The target is a peptidase A2 domain-containing protein from Alicyclobacillus.

Target sequence: MNIELRDGLLFVSLTLTHEGVNETIRDLVLDTGAAQSIIDMSAIQSMDVSSRNEDEFVFMSGIGGRESALRKRIDHIQFDSYHMENAHLDFAYLDAHPGINGLLGSDILVSGRFVIDLNKMEVRQEHVK

Starting minibinder: QFYFPEPGSPSDAEIDLLVKQARRLILFLFGLKSLSEISDEQLARVRKMAFKMFFSQANLSDEEREVYRKAAELFFEKFVKSIQ

Predicted structure:
């Protein structure tokens, strides 16, 4: 996946599929310092995320410190060539950070065995050949 | 910057911020237009979720558990006060 450099930040995208609805979330900051990926709640408001008994509040490290988030199960996520079924993602309101829809963190980057290549401005999976 | 959950008890000011954020999440979660619409059953769910949120860490000592229990209680008290 190509990395877009804007204002000193590295931007990538994540695709979610939940209950037949597919949404590509753009303008996620690539952040190896984030233990957990965080997605702005407004970026997914078209999806049915409001009525699950399994949903949890979690503490998380946000952009500005500790934040409350809603942890939800999403049917499928795709980041570049990496796919995960029944992924648990954290959602928070990030209104204080215009132009940023969340953080793409080490939870996905480590699980997918990604290489971040700043010379080529790309993020790619390390393939076992 | 590295995002790291701060060990130990959150401050009163941190709990105020967490309550402010939680108000919006609860409106979304329960499909409410206003927190004045929250039912007693929904409020009990918020309390349960708050305790799970503060007790998410494993292997807590009895002293650490008491600190987090008080933090969860303070969070819930502030949340209830904020909807009155």
């Amino acid at each position: 996946m190509n990395i877009e450099l804007r204002d000193g930040l590295l931007f990538v995208s994540l695709t979610l599929t939940h209950e037949g609805v597919n949404e590509t979330i753009r303008d996620l900051v690539l952040d190896t310092g984030a233990a957990q990926s965080i997605i702005d709640m407004s970026a997914i408001q078209s999806m049915d995320v409001s009525s699950r008994n399994e949903d949890e509040f979690v503490f998380m490290s946000g952009i500005g410190g500790r934040e409350s988030a809603l942890r939800k199960r999403i049917d499928h996520i795709q980041f570049d060539s990496y796919h995960m079924e029944n992924a648990h993602l954290d959602f928070a309101y990030l209104d204080a950070h215009p132009g940023i829809n969340g953080l793409l963190g080490s939870d996905i980057l480590v699980s997918g065995r990604f290489v971040i290549d700043l010379n080529k401005m790309e993020v790619r999976q390390e393939h076992v050949k | 910057q590295f995002y790291f959950p701060e060990p130990g008890s959150p401050s009163d000011a941190e709990i105020d911020l967490l309550v402010k954020q939680a108000r919006r999440l609860i409106l979304f979660l329960f499909g409410l237009k206003s927190l004045s619409e929250i039912s007693d059953e929904q409020l009990a769910r918020v309390r349960k979720m708050a305790f799970k949120m503060f007790f998410s860490q494993a292997n807590l000592s009895d002293e650490e558990r008491e600190v987090y229990r008080k933090a969860a209680e303070l969070f819930f008290e502030k949340f209830v006060k904020s909807i009155q």

Every structure and outcome here comes from a model's prediction rather than an experiment.

The first candidate changes the binder's Q to T at position 21, in helix 1. Of the two designs, the variant is the better predicted binder. Both residues hydrogen-bond to the backbone of target S68, but Q also lies against S68, while T lies against E67. Binder L17 reaches E67 too, so the shorter side chain may let the helix settle along this strand. T21 carries forward.

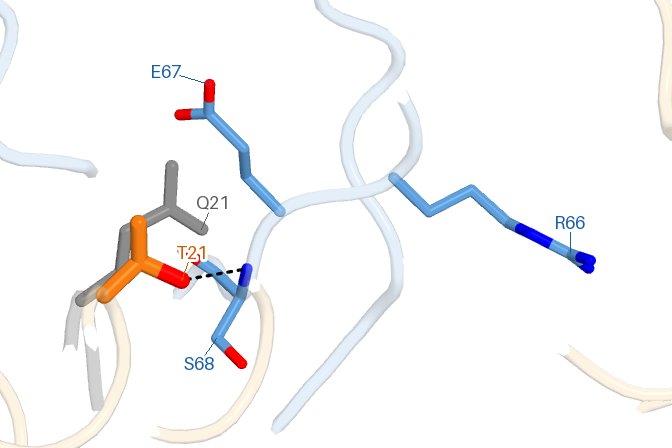
Q to T at position 21 beside target R66, E67 and S68, with the old side chain gray, the new one orange and target residues blue. Here and below, any dashes link polar atoms that lie close in one sampled model; a bond that most other predictions lack is treated as absent in the text.

Next come P to D at position 10, in a loop, and R to M at position 24, in helix 1. On this prediction, the pair would make binding far weaker. P10 rests on target F59 and R66, while R24 lies against Y93 and forms a salt bridge with D95. The variant cannot be placed reliably. Losing the bridge may matter, but the two substitutions cannot be separated.

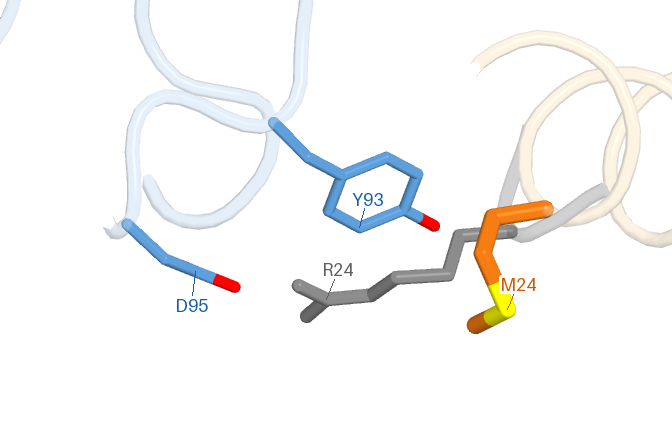
R to M at position 24, with target Y93 and D95.

Changing R to S at position 45, in helix 2, has an unfavorable predicted effect. R45 hydrogen-bonds to target S51 and the backbone of R52. Serine makes no lasting contact, probably because it is too short to reach that loop.

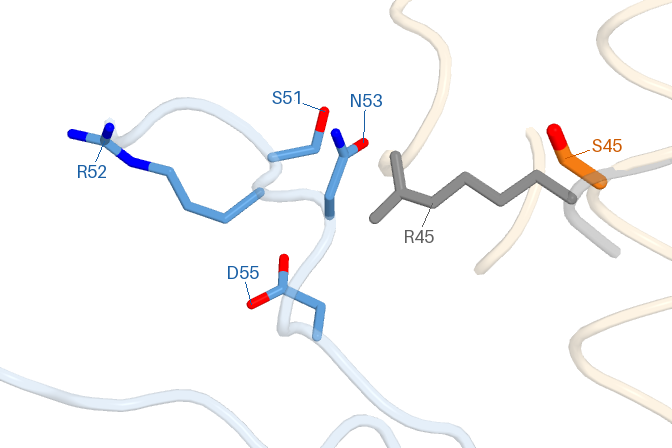
R to S at position 45, near target S51, R52, N53 and D55.

The next candidate combines R to E at position 45 with M to I at position 49, both in helix 2. In silico, its affinity declines relative to the best design so far. E45 finds no steady partner in place of arginine's hydrogen bonds. I49 keeps methionine's contact with target F57 but misses E56, and the binder shifts on the target. Either substitution could be responsible.

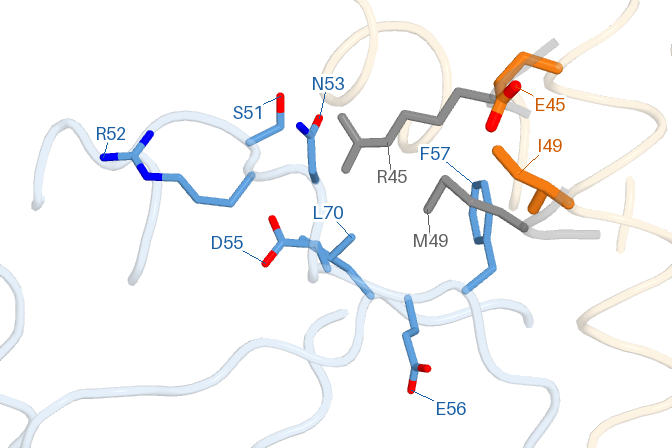
R to E at position 45 and M to I at position 49, with the target's S51 to F57 stretch.

Back in helix 1, a candidate pairs R to E at position 24 with L to M at position 25. The best design so far is the better predicted binder by a wide margin. R24 pairs with target D95, and L25 sits against S68, A69 and Y93, but the variant has no dependable placement. Glutamate could repel D95, though methionine may share the blame.

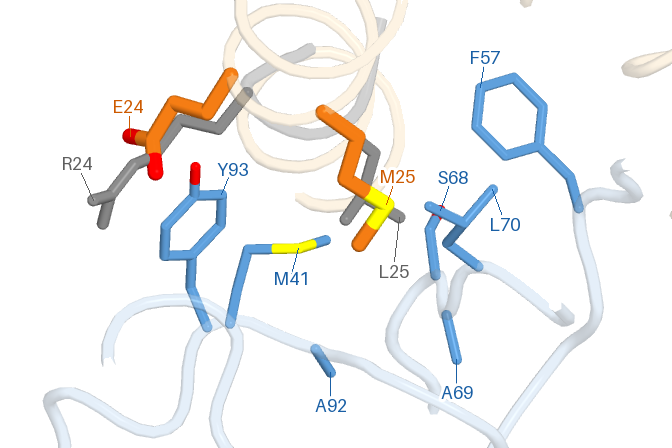
R to E at position 24 and L to M at position 25, with target S68, A69, L70 and Y93.

Changing L to D at position 29, also in helix 1, would make binding far stronger on this prediction. Leucine touches target S51, D55 and L70, with a backbone hydrogen bond to S51. Aspartate still holds S51 and L70 and adds a salt bridge with K72, despite the like charge of D55 nearby. This polar patch seems to suit a short acid. Farther off, binder F2 gains contact with target H97 and L103. D29 joins T21 in the best design so far.

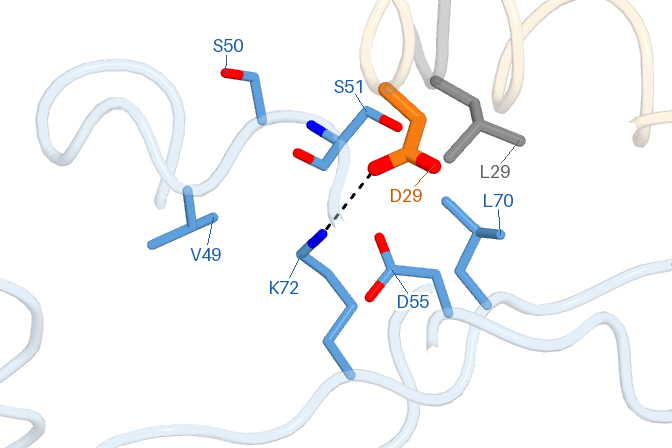
L to D at position 29, among target S51, D55, L70 and K72.

Near the binder's N-terminus, F to Y at position 2 has essentially no predicted effect. F2 lies against target H97 and L103, whereas tyrosine only grazes S61. The phenylalanine's contacts may therefore contribute little. F2 stays.

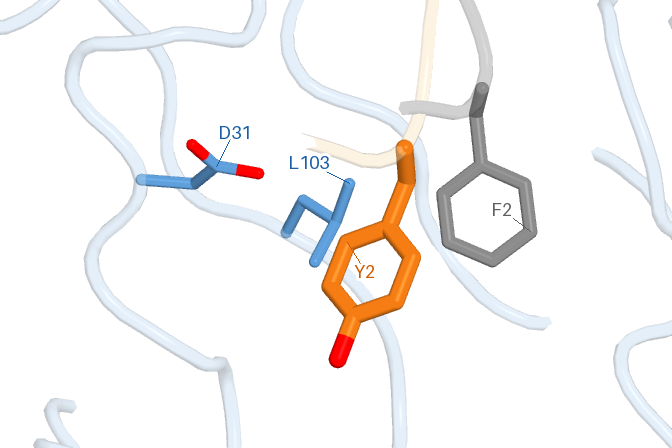
F to Y at position 2, with the old binder laid onto the new pose near target D31 and L103.

With M to K at position 49, computed affinity falls far below that of the best design so far. Methionine lies across target E56 and F57. Lysine keeps F57 and hydrogen-bonds to the backbone of D55, but leaves E56. Binder D29 also loses its backbone bond to target S51 and its bridge to K72, so the cost may lie in disturbing that neighboring anchor.

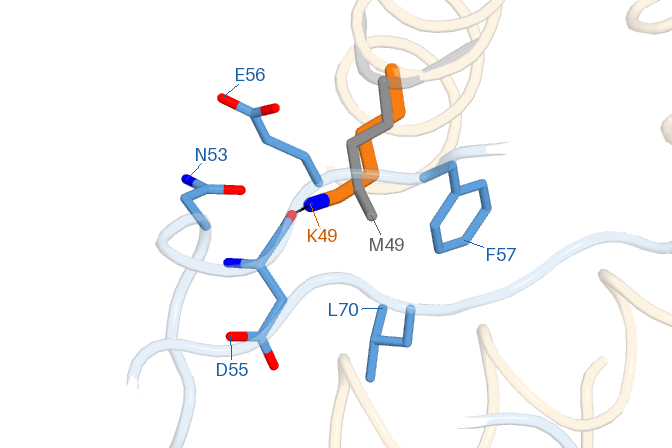
M to K at position 49, with target D55, E56 and F57.

Between the best design so far and a candidate with R to H at position 45, the former is predicted to bind far better. Arginine hydrogen-bonds to target S51 and the R52 backbone and rests on N53. Histidine merely brushes R52 and N53, suggesting that its ring lacks the reach and geometry for those bonds.

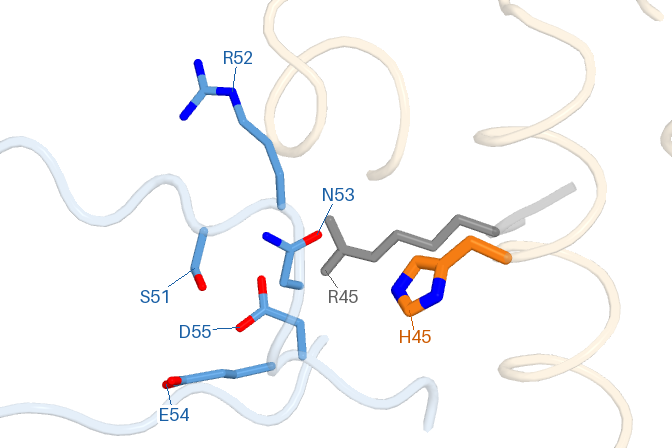
R to H at position 45, beside target residues S51 to D55.

Together, F to Q at position 28 and R to Y at position 45 are expected to weaken binding greatly. F28, in helix 1, covers target M41, Q45 and V49, while binder R45 holds the S51 loop. No reliable complex emerges. The pair removes both an aromatic contact and a hydrogen-bond donor with long reach, and their separate costs are unknown.

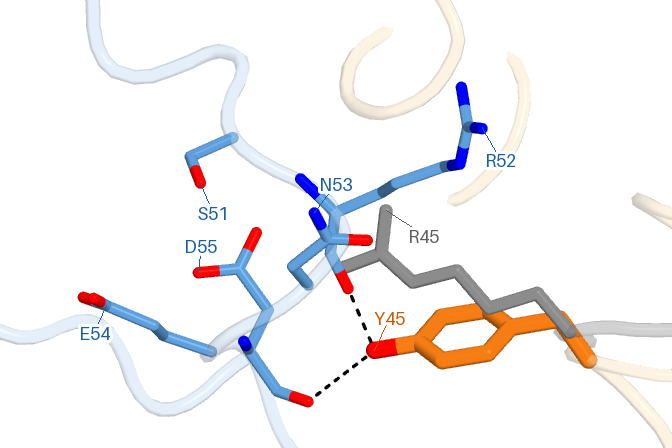
R to Y at position 45, beside target residues S51 to D55.

Another candidate takes F to L at position 4, in the binder's strand, and F to I at position 54, in helix 2. The predicted effect is strongly unfavorable. Position 4 keeps a backbone hydrogen bond to target S61, but I54 loses phenylalanine's contact with target F59. That lost aromatic pairing is a plausible cause, though neither substitution is tried alone.

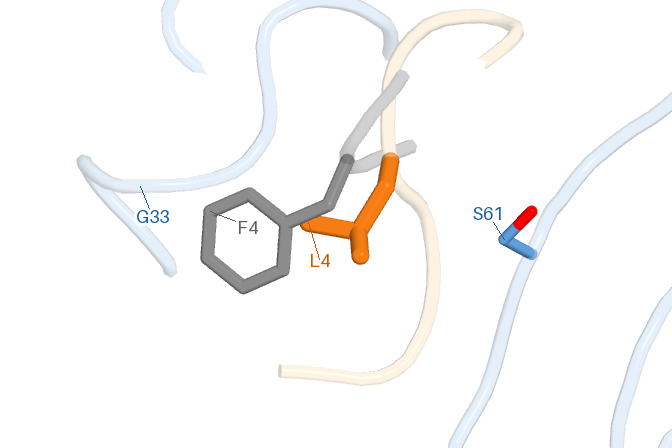
F to L at position 4, with target G33 and S61.

With R to E at position 45, this time alone, modelled affinity drops sharply against the best design so far. Arginine's contacts with target S51, R52 and N53 give way to an uncertain placement. Glutamate cannot donate the same hydrogen bonds, and acidic target residues nearby may repel it.

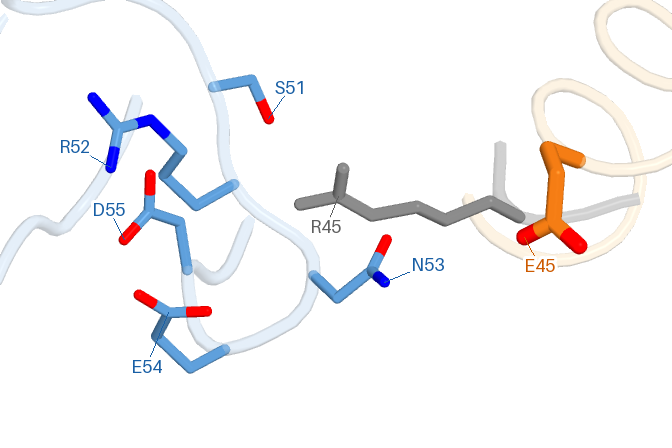
R to E at position 45, beside target residues S51 to D55.

Given D to E at position 29, the better predicted binder remains the best design so far. Glutamate keeps the salt bridge to target K72 and the contact with L70, but lets go of S51 and presses against the like-charged D55. Charge alone seems insufficient: aspartate's length apparently lets it hold S51 and K72 together.

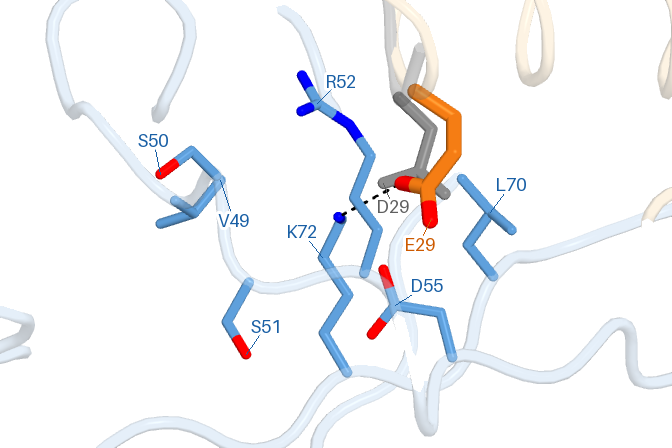
D to E at position 29, among target S51, D55, L70 and K72.

On this prediction, R to M at position 45 would make binding far weaker. Methionine is long and flexible but cannot replace arginine's hydrogen bonds to target S51 and R52, and the variant finds no convincing position. Reach probably needs to come with arginine's charged, hydrogen-bonding tip.

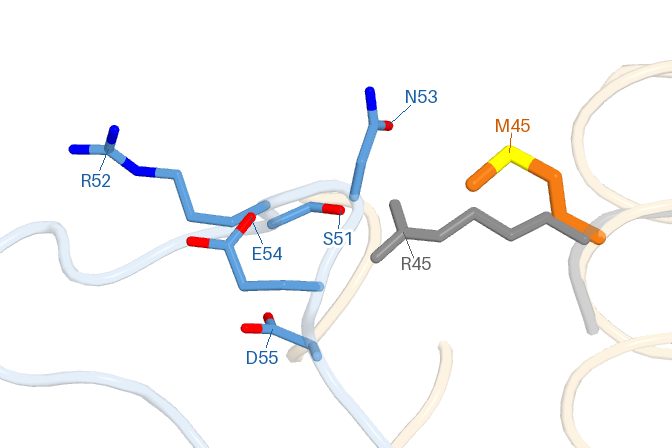
R to M at position 45, with the variant laid onto the earlier design's pose beside target S51 to D55.

In helix 2, K to N at position 52 and M to G at position 53 together have a favorable predicted effect. N52 replaces lysine's salt bridge to target E56 with a hydrogen bond. G53 gives up most of methionine's contact with target F57, V58 and F59. These local changes do not explain the gain. It may involve binder Y3, which leaves target Q36 and D90 for G62 and E67. Both substitutions carry forward, with neither credited alone.

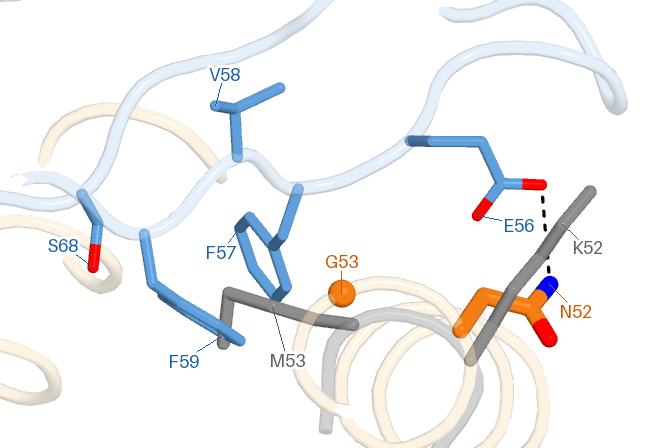
K to N at position 52 and M to G at position 53, with target E56, F57, V58 and F59.

With A to V at position 22, in helix 1, computed affinity declines steeply from the best design so far. Alanine touches target F57, and valine touches both F57 and F59, yet binder Y3 loses its hold on target G62 and E67. The branched side chain may crowd the aromatic rings and nudge the binder out of place.

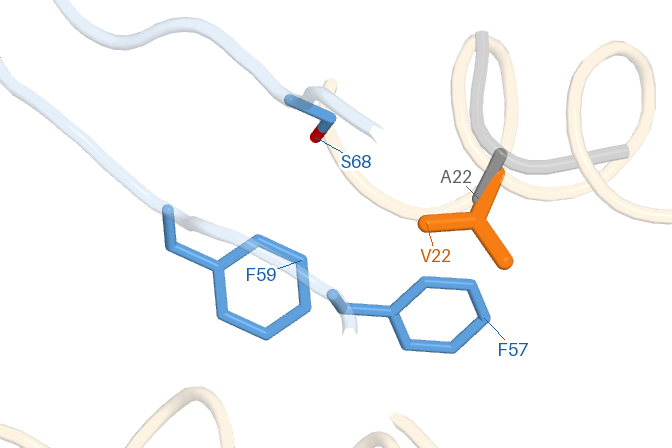
A to V at position 22, with target F57, F59 and S68.

The best design overall carries T21, D29, N52 and G53. It is predicted to bind far better than the start, with a confidently modelled interface.

Final sequence: QFYFPEPGSPSDAEIDLLVKTARRLILFDFGLKSLSEISDEQLARVRKMAFNGFFSQANLSDEEREVYRKAAELFFEKFVKSIQ

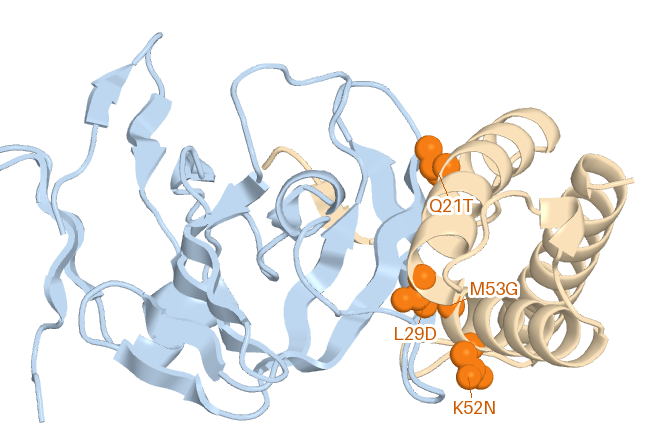
The final complex, with the target pale blue, the binder pale orange and side chains that differ from the start as orange spheres.

For this target, the predictions favor precise polar anchors around a hydrophobic center. Binder position 29 does best with aspartate, holding target S51 and K72. Position 45 does best with arginine, which in the final model bonds to the backbone of target N53 and D55 and pairs with E56. Threonine suits position 21, against the target's S68 backbone.

Around target F57 and F59, the predictions favor a small residue at binder position 22 and methionine at 49, with N52 and G53 supported as a pair. Binder R24, L25, F28 and F54 look worth keeping for their contacts with target D95, Y93, M41 and F59 respectively, though each was changed only alongside another residue. At the N-terminus, binder Y3 nestles among target I38, M60, L94 and L103, while position 2 accepts either phenylalanine or tyrosine.

The predictions argue against replacing R45, lengthening the acid at 29, putting lysine at 49 or adding valine's bulk at 22.